Designing an antibody Fv against a DUF4327 family protein

How does an antibody cover exposed aromatic rings when charged groups lie right beside them? Burying a ring is generally favorable, but burying a charge costs it its water. This is the problem posed by a patch of helices and loops on our target, a DUF4327 family protein from unclassified Spirulinaceae, possibly just one domain of it.

Target sequence: MTEKVAHPMVKLQQKVRSLVESKILKPSDSIWKIAFLYGDDWGFWKHELIDFGFTMQDPVSELLLVDGWDEE

Starting Fv: VH: DVQLQESGPSLVKPSQTLSLTCSVTGDSISSDLWSWIRKFPGNRLEYMGYVASNDDSNYNPSLKSRISITRDTSKNQYYLDLNSVTTEDTATYYCANIAKDYWGQGTLVTVSA VL: DIVLTQSPATLSVTPGNSVSLSCRASQSINDNLHWYQQKSHESPRLLIKFASELASGIPSRFSGSGSGTDFTLSINSVETEDFGMYFCQQPYTENLTFGGGTKLEIK

Modelled complex:
Amino acid sequence: MTEKVAHPMVKLQQKVRSLVESKILKPSDSIWKIAFLYGDDWGFWKHELIDFGFTMQDPVSELLLVDGWDEE
Amino acid sequence: DVQLQESGPSLVKPSQTLSLTCSVTGDSISSDLWSWIRKFPGNRLEYMGYVASNDDSNYNPSLKSRISITRDTSKNQYYLDLNSVTTEDTATYYCANIAKDYWGQGTLVTVSA
Amino acid sequence: DIVLTQSPATLSVTPGNSVSLSCRASQSINDNLHWYQQKSHESPRLLIKFASELASGIPSRFSGSGSGTDFTLSINSVETEDFGMYFCQQPYTENLTFGGGTKLEIK
Repeated sequence: MTEKVAHPMVKLQQKVRSLVESKILKPSDSIWKIAFLYGDDWGFWKHELIDFGFTMQDPVSELLLVDGWDEE
Repeated sequence: DVQLQESGPSLVKPSQTLSLTCSVTGDSISSDLWSWIRKFPGNRLEYMGYVASNDDSNYNPSLKSRISITRDTSKNQYYLDLNSVTTEDTATYYCANIAKDYWGQGTLVTVSA
Repeated sequence: DIVLTQSPATLSVTPGNSVSLSCRASQSINDNLHWYQQKSHESPRLLIKFASELASGIPSRFSGSGSGTDFTLSINSVETEDFGMYFCQQPYTENLTFGGGTKLEIK
């Protein structure tokens, strides 16, 4: 049975939630701080975030509030 | 462990393109942010920009019309091209992964007729 | 651009004394302020990240404080190896900027 591929932002969101729980990030930190701390796939995440309507200075808490990524 | 090494010409004439290479060993450039920084005479530092995964890049707005930062992941190298240089572009150029505190040794480029 | 203003431009100190270096940002950058040391003919070396976190391998005589717009690097009991340039740097936005630097020199 083939599972539907999760939106790339689901993985980012899960990672960011873990960093907030570990107190490495604060909910008020900017999305840009993710790139600085965790630059692995930044080029892909940056484009997806911009396409979804985020700016790099939006707080991480706004990212964590999204509950539907695959909407067209 | 991780080493960055700048290479390229030490002398460039005005109006030419300054082209530098950063060779990276001990880590892959396929991820992370890979930057260029320059230090002018008088010790002023200027961040020039980065290239990242998916060949995404960001440039200092003051340089945006003249600068290109690109990469070749198969050679584990990334590059600086700065067009239309003037004597004001004379500086020591560093490649760096700022987040991980990886820096090259720096290479002095003099722009002179 | 976020402008970082460092003061003083030059600071003369006798080894064994303590000093403080100032960096002021043109807008609030929360705790997004790094401190670097650069000695002659060397690359910059990270000392303090995010205003107050000591970087790996850096002696505990270095410390950082501040948030918002006003930041301080402190060196307790300066050693002869500490002389050189000190820069603050903000990674608050992807358009990173550096301060103008403070030269720490022997009195």

Every structure here comes from a prediction model and every effect from its interface score, with no experiment to confirm either. Numbering runs sequentially along each chain rather than following an antibody scheme. Binder residues carry the prefix VH or VL, and residues without one are the target's. Each design is built from and compared with the incumbent, the best so far, which is initially the starting Fv.

1. Q: What happens with VH D32A/L33D, in CDR-H1? A: The modelled interface deteriorates sharply, and no reliable pose emerges. In the incumbent, VH Asp32 makes a backbone hydrogen bond with Gly39, while VH Leu33 rests against Trp32 and Trp42. A carboxylate beside those rings is probably costly to bury, although the two edits cannot be judged separately.

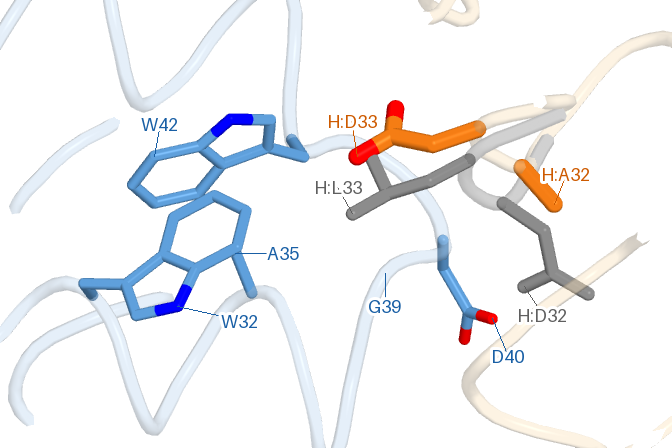
VH D32A/L33D laid onto the incumbent's pose near Trp32, Gly39, Asp40 and Trp42, with old side chains gray, new ones orange and target residues blue. These views use one predicted model apiece and draw its polar contacts as dashes; the text follows the consensus of the predictions, so the two can differ.

2. Q: How does VH S31P with VL F50W fare? A: The pair is predicted to be neutral, so the incumbent stays. VH Pro31 meets Asp40 as the serine did. In CDR-L2, VL Trp50 keeps the phenylalanine's contacts with Lys33 and Phe36 but misses Leu37, and VH Asn54 leaves Phe44. A larger ring seems tolerated, with no evident benefit.

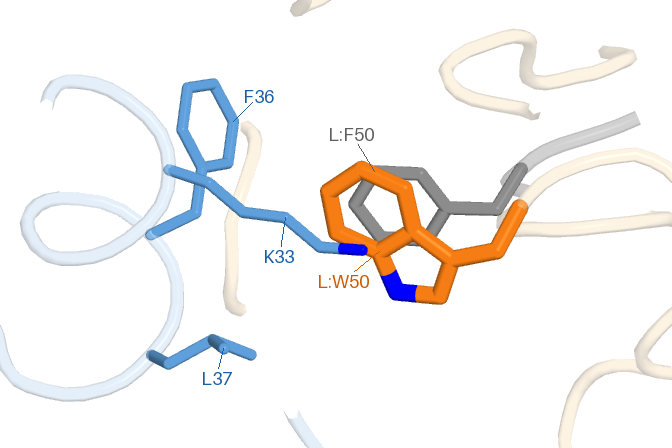
VL F50W beside Lys33, Phe36 and Leu37.

3. Q: What if VH D32G/N54G removes two side chains? A: Computed binding is about unchanged, and the design is set aside. VH Gly32 only grazes Gly39, and VH Gly54 gives up the asparagine's packing on Gly43 and Phe44. Either these contacts matter little, or their loss is offset by removing the repulsion between VH Asp32 and Asp40.

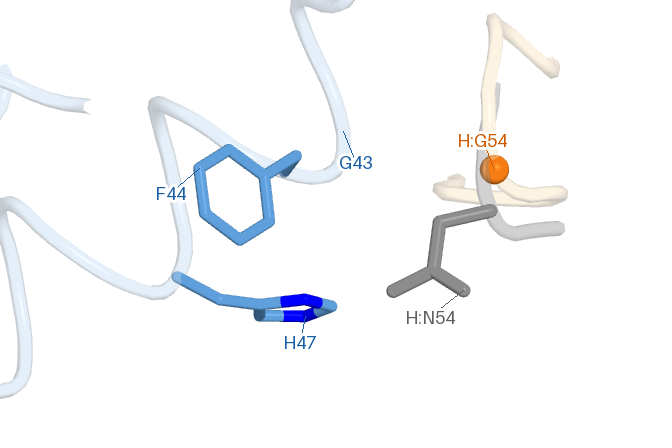
VH N54G near Gly43, Phe44 and His47.

4. Q: Where does VH D32S with VL E94L take us? A: It is expected to reduce affinity greatly, and the model cannot place the Fv with confidence. In CDR-L3, VL Glu94 lies against Trp32 and forms a salt bridge with Lys46. Leucine could supply packing but no charge. Since VH Asp32 was just replaced without apparent harm, suspicion falls on the glutamate's loss, though this is unproven.

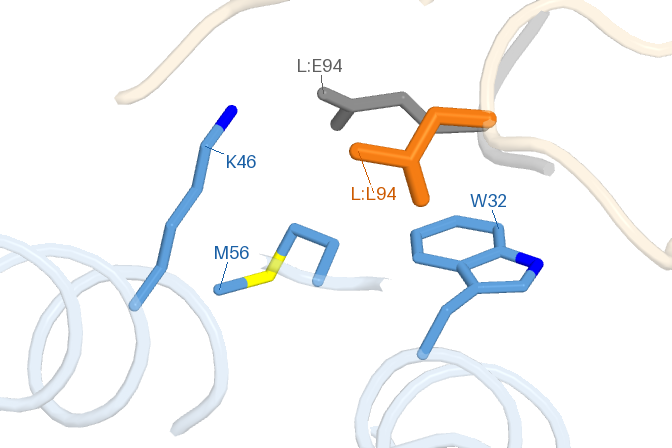
VL E94L laid onto the incumbent's pose near Trp32, Lys46 and Met56.

5. Q: What about VH A99W with VL Y92V, one edit in each CDR3? A: The design is far inferior by the score and has no dependable pose. VH Ala99 sits against Phe36, where tryptophan may simply not fit. VL Tyr92 bonds to Gln57 through a backbone interaction, which a β-branched valine might disturb. Either edit could be responsible.

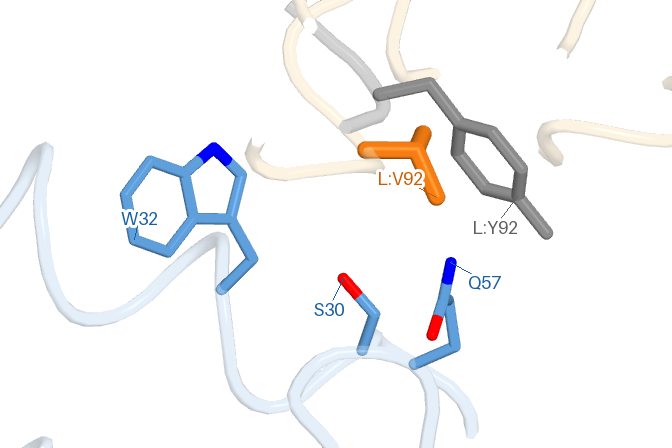
VL Y92V near Ser30, Trp32 and Gln57.

6. Q: And VL Y92G on its own? A: This is predicted to be deleterious, again leaving the pose uncertain. The backbone hydrogen bond to Gln57 does not in principle need the tyrosine ring, so the contacts offer little explanation. Perhaps the side chain helps shape CDR-L3, and glycine leaves the loop too flexible.

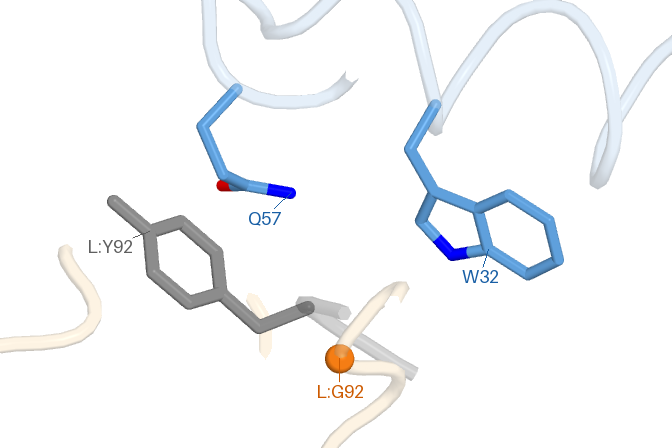
VL Y92G laid onto the incumbent's pose near Trp32 and Gln57.

7. Q: What does VH Y50V do in CDR-H2? A: Computed binding goes down steeply, with no trustworthy pose. VH Tyr50 packs against Trp32 and hydrogen-bonds to Lys46. Valine has neither the ring's reach nor its hydroxyl. This lone edit shows that the tyrosine matters to the prediction, without telling us which feature matters more.

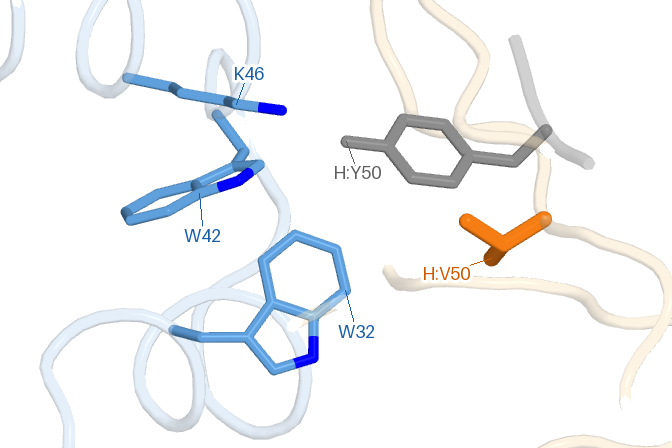
VH Y50V near Trp32, Trp42 and Lys46.

8. Q: What follows from VH N58G with VL E94V? A: The modelled interface deteriorates badly, and no convincing pose remains. VH Asn58 only brushes Lys46, whereas VL Glu94 pairs with its charge. The resemblance to design 4 suggests that a hydrophobic residue cannot stand in for the glutamate, though the new glycine could also unsettle CDR-H2.

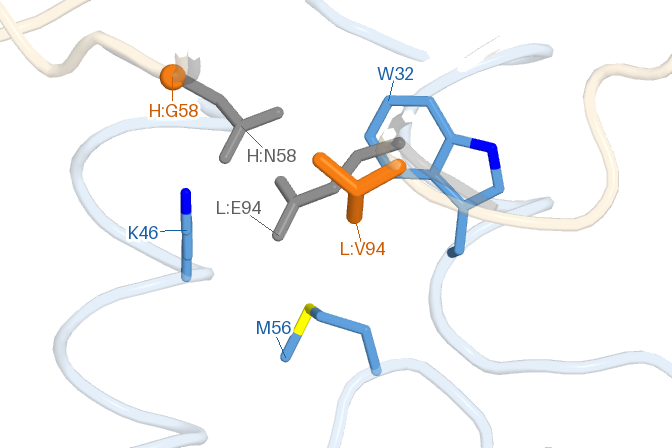
VL E94V and VH N58G laid onto the incumbent's pose near Trp32, Lys46 and Met56.

9. Q: How does VL F50T/T93S compare? A: It is inferior by the score. VL Phe50 spans Lys33, Phe36 and Leu37, but threonine scarcely reaches Lys33. VL Ser93 turns a glancing contact with Trp32 into a backbone hydrogen bond, while VH Asn54 loses Phe44. Given that tryptophan was tolerated at VL 50, the missing aromatic surface is the likelier cause.

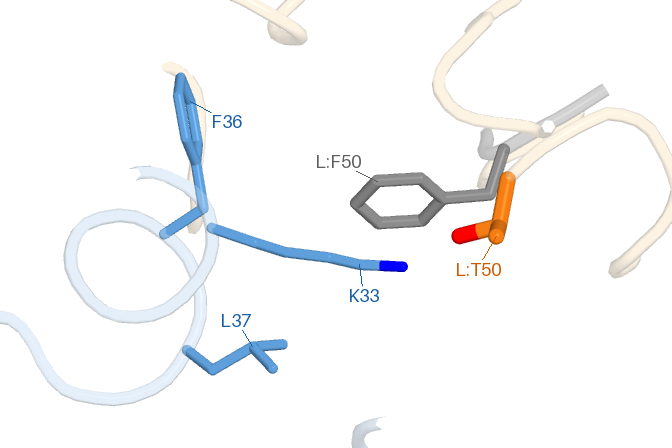
VL F50T beside Lys33, Phe36 and Leu37.

10. Q: What comes of VH D56L with VL N32S? A: The pair is expected to enhance affinity and becomes the incumbent. In CDR-H2, VH Asp56 had a salt bridge to Lys46 and a hydrogen bond to His47. Leucine gives these up and lies against Gly43 and Lys46, plausibly covering the lysine's hydrocarbon stem at a lower desolvation cost. VH Tyr50 gains packing on Trp42, and VL Tyr92 loses its bond to Gln57. VL Ser32 makes no persistent contact where asparagine grazed Lys33, but it may still share the credit.

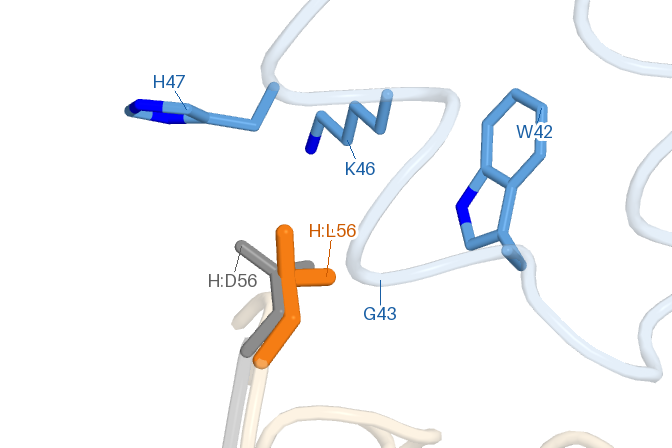
VH D56L near Trp42, Gly43, Lys46 and His47.

11. Q: What is the effect of VL H34W/E94D? A: It is predicted to be strongly deleterious. VL Trp34 meets Phe36 as histidine did, and VL Asp94 retains both Trp32 packing and the Lys46 salt bridge. Elsewhere, however, VL Phe50 loses Phe36, and VH Ser53 and VH Asn54 lose Phe44. A bulkier ring or a shorter acid may pull the surrounding surfaces out of register.

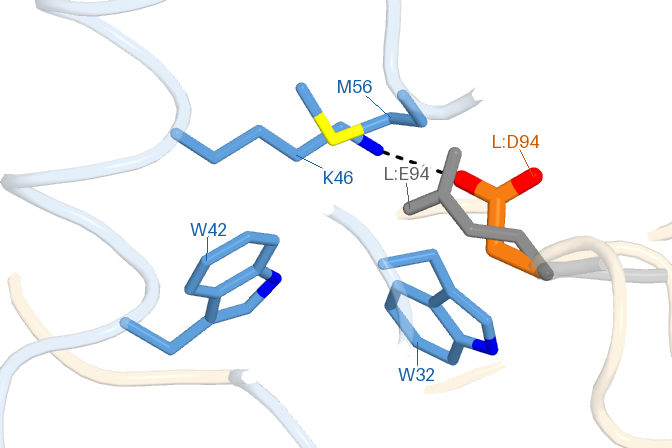
VL E94D near Trp32, Trp42, Lys46 and Met56.

12. Q: What does VL P91T change in CDR-L3? A: Computed binding goes up, and this design takes over as incumbent. Threonine makes the same backbone hydrogen bond to Trp32 and the same packing on Phe36 as proline, so the contacts do not explain the gain. Opening the proline ring might let the loop settle more comfortably.

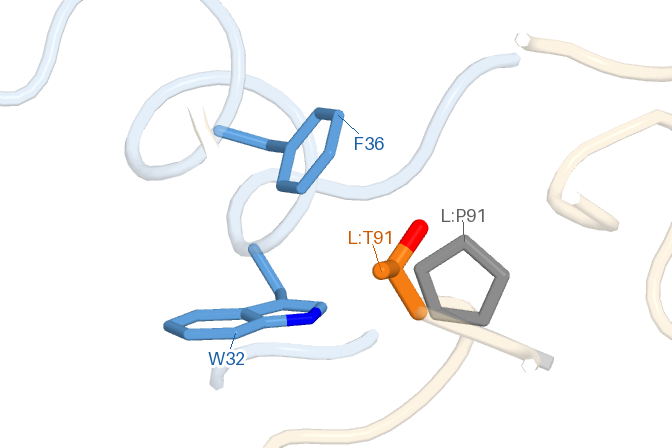
VL P91T beside Trp32 and Phe36.

13. Q: What if we combine VH N54Q and VL T91D? A: The result is much inferior by the score. VH Gln54 adds a hydrogen bond to the Phe44 backbone. VL Asp91 gains a salt bridge to Lys33 and packing on Trp32, but leaves Phe36. Meanwhile VH Tyr50 loses Trp32, and VH Asp32 its bond to Gly39. New polar contacts apparently fail to repay a disturbed aromatic patch, whichever edit disturbs it.

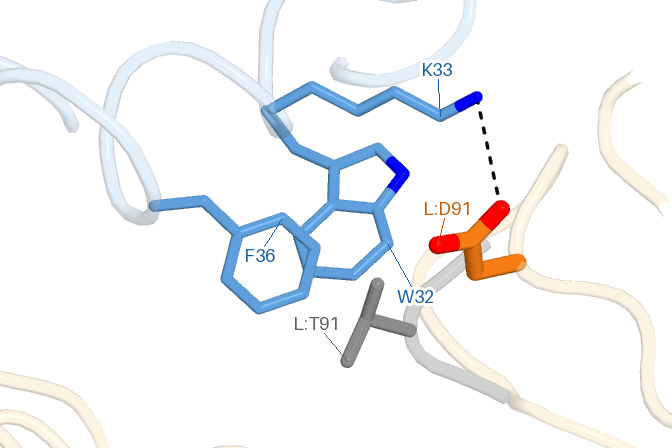
VL T91D near Trp32, Lys33 and Phe36.

14. Q: How does VH S31W alone behave? A: It is expected to reduce affinity considerably. Tryptophan still touches Asp40, but the pose shifts. VH Leu33 loses Ala35, and VH Ser53 loses its packing and hydrogen bond with Asp41. Proline was tolerated here in design 2, so the trouble is probably bulk.

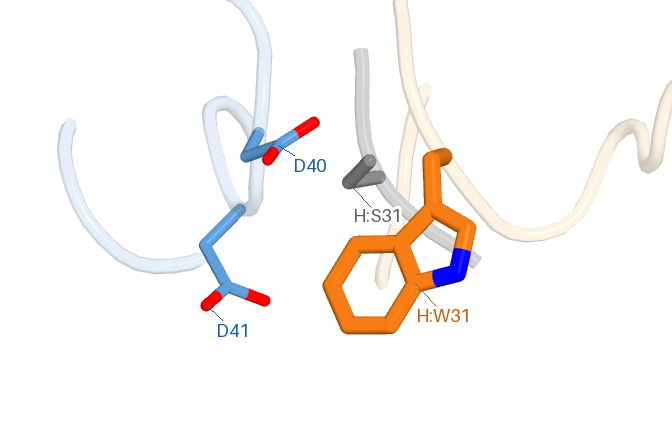
VH S31W beside Asp40 and Asp41.

15. Q: What should we expect from VH A52P with VL Y92W? A: The modelled interface deteriorates markedly. VL Trp92 engages Asp29 and Ser30, with a backbone hydrogen bond to the latter, where tyrosine had only light contacts. VH Pro52 loses alanine's faint touch on Trp42 and Gly43, while VH Ser53 parts from Asp41 and VH Asp32 loses its Gly39 bond. Proline may distort CDR-H2, or tryptophan may tilt the Fv.

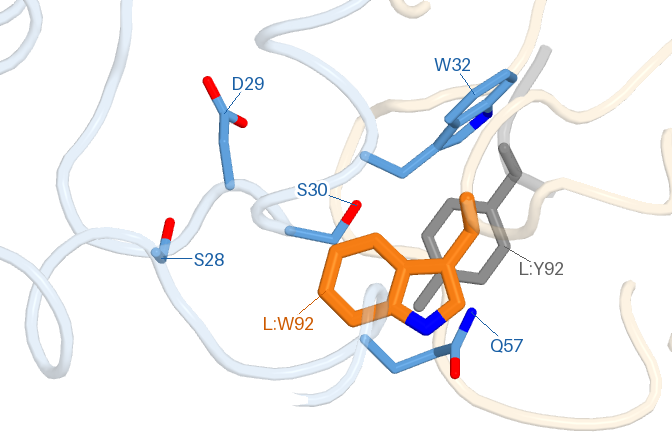
VL Y92W near Asp29, Ser30, Trp32 and Gln57.

16. Q: What happens when VH D32G/L56D revisits two earlier positions? A: Computed binding goes down a long way. VH Gly32 keeps the backbone bonds to Gly39 and Asp40. VH Asp56 restores its salt bridge with Lys46, and VH Tyr50 regains a hydrogen bond to that lysine. Since D32G belonged to a neutral pair in design 3, losing the leucine is the likelier cause, consistent with design 10.

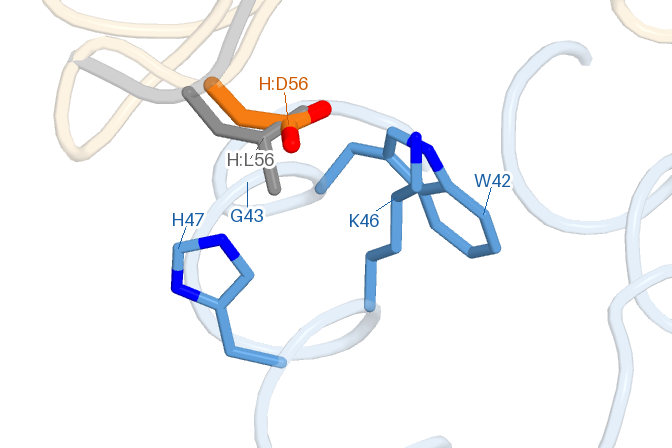
VH L56D near Trp42, Gly43, Lys46 and His47.

17. Q: What do VH S53Q and VL F50E do together? A: They are predicted to be highly deleterious. VH Ser53 hydrogen-bonds to the backbone of Asp41, Trp42 and Gly43 and touches Phe44, whereas glutamine engages only Asp41. VL Glu50 trades packing on Lys33 and Leu37 for a salt bridge to Lys33, and VL Asp31 switches from that lysine to Lys26. Both edits sacrifice close fit, which new polar bonds seem unable to replace.

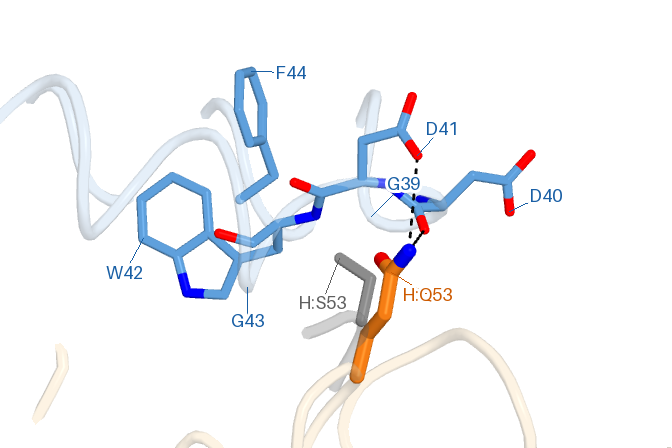
VH S53Q beside Asp41, Trp42, Gly43 and Phe44.

18. Q: How does VH L56Y fare? A: It is far inferior by the score. Tyrosine keeps the packing on Gly43 and Lys46 and adds a hydrogen bond to the lysine, but VH Ser53 loses its bond to the Asp41 backbone. The larger ring may nudge CDR-H2 out of place. Among aspartate, leucine and tyrosine, the mid-sized nonpolar side chain appears to fit best.

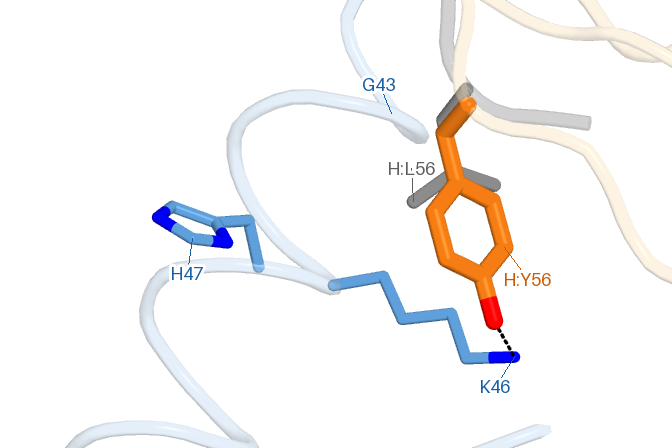
VH L56Y near Gly43, Lys46 and His47.

The best design overall is design 12, carrying VH D56L and VL N32S/P91T. It is far superior to the start by the score, and its interface is predicted with moderate confidence.

Final Fv: VH: DVQLQESGPSLVKPSQTLSLTCSVTGDSISSDLWSWIRKFPGNRLEYMGYVASNDLSNYNPSLKSRISITRDTSKNQYYLDLNSVTTEDTATYYCANIAKDYWGQGTLVTVSA VL: DIVLTQSPATLSVTPGNSVSLSCRASQSINDSLHWYQQKSHESPRLLIKFASELASGIPSRFSGSGSGTDFTLSINSVETEDFGMYFCQQTYTENLTFGGGTKLEIK

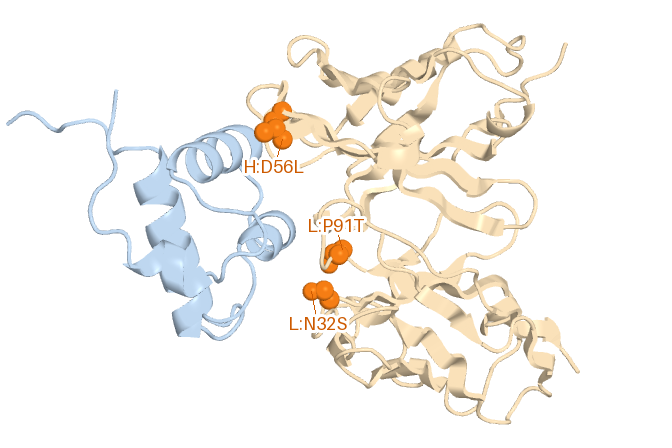
The final complex, with the target pale blue, the binder pale orange and the side chains that differ from the start as orange spheres.

What, then, does this target want? The predictions favor close, mostly nonpolar cover for its rings: VH Leu33 and VH Tyr50 on Trp32 and Trp42, and VH Ile98, a small VH Ala99 and VL Thr91 on Phe36. They favor an aromatic at VL 50, beside Lys33 and Leu37, and a small VH Ser53 bonding to the backbone from Asp41 to Gly43. Lys46 appears best served by glutamate at VL 94 for its charge and leucine at VH 56 for its stem, while VL Asp31 pairs with Lys33.

Single edits argue against valine at VH 50, glycine at VL 92, tryptophan at VH 31 and tyrosine at VH 56. Paired edits argue, less directly, against acids at VH 33, VH 56, VL 50 and VL 91, and against replacing VL Glu94. In these models, an extra salt bridge or hydrogen bond is a poor trade when it disturbs the packing around it.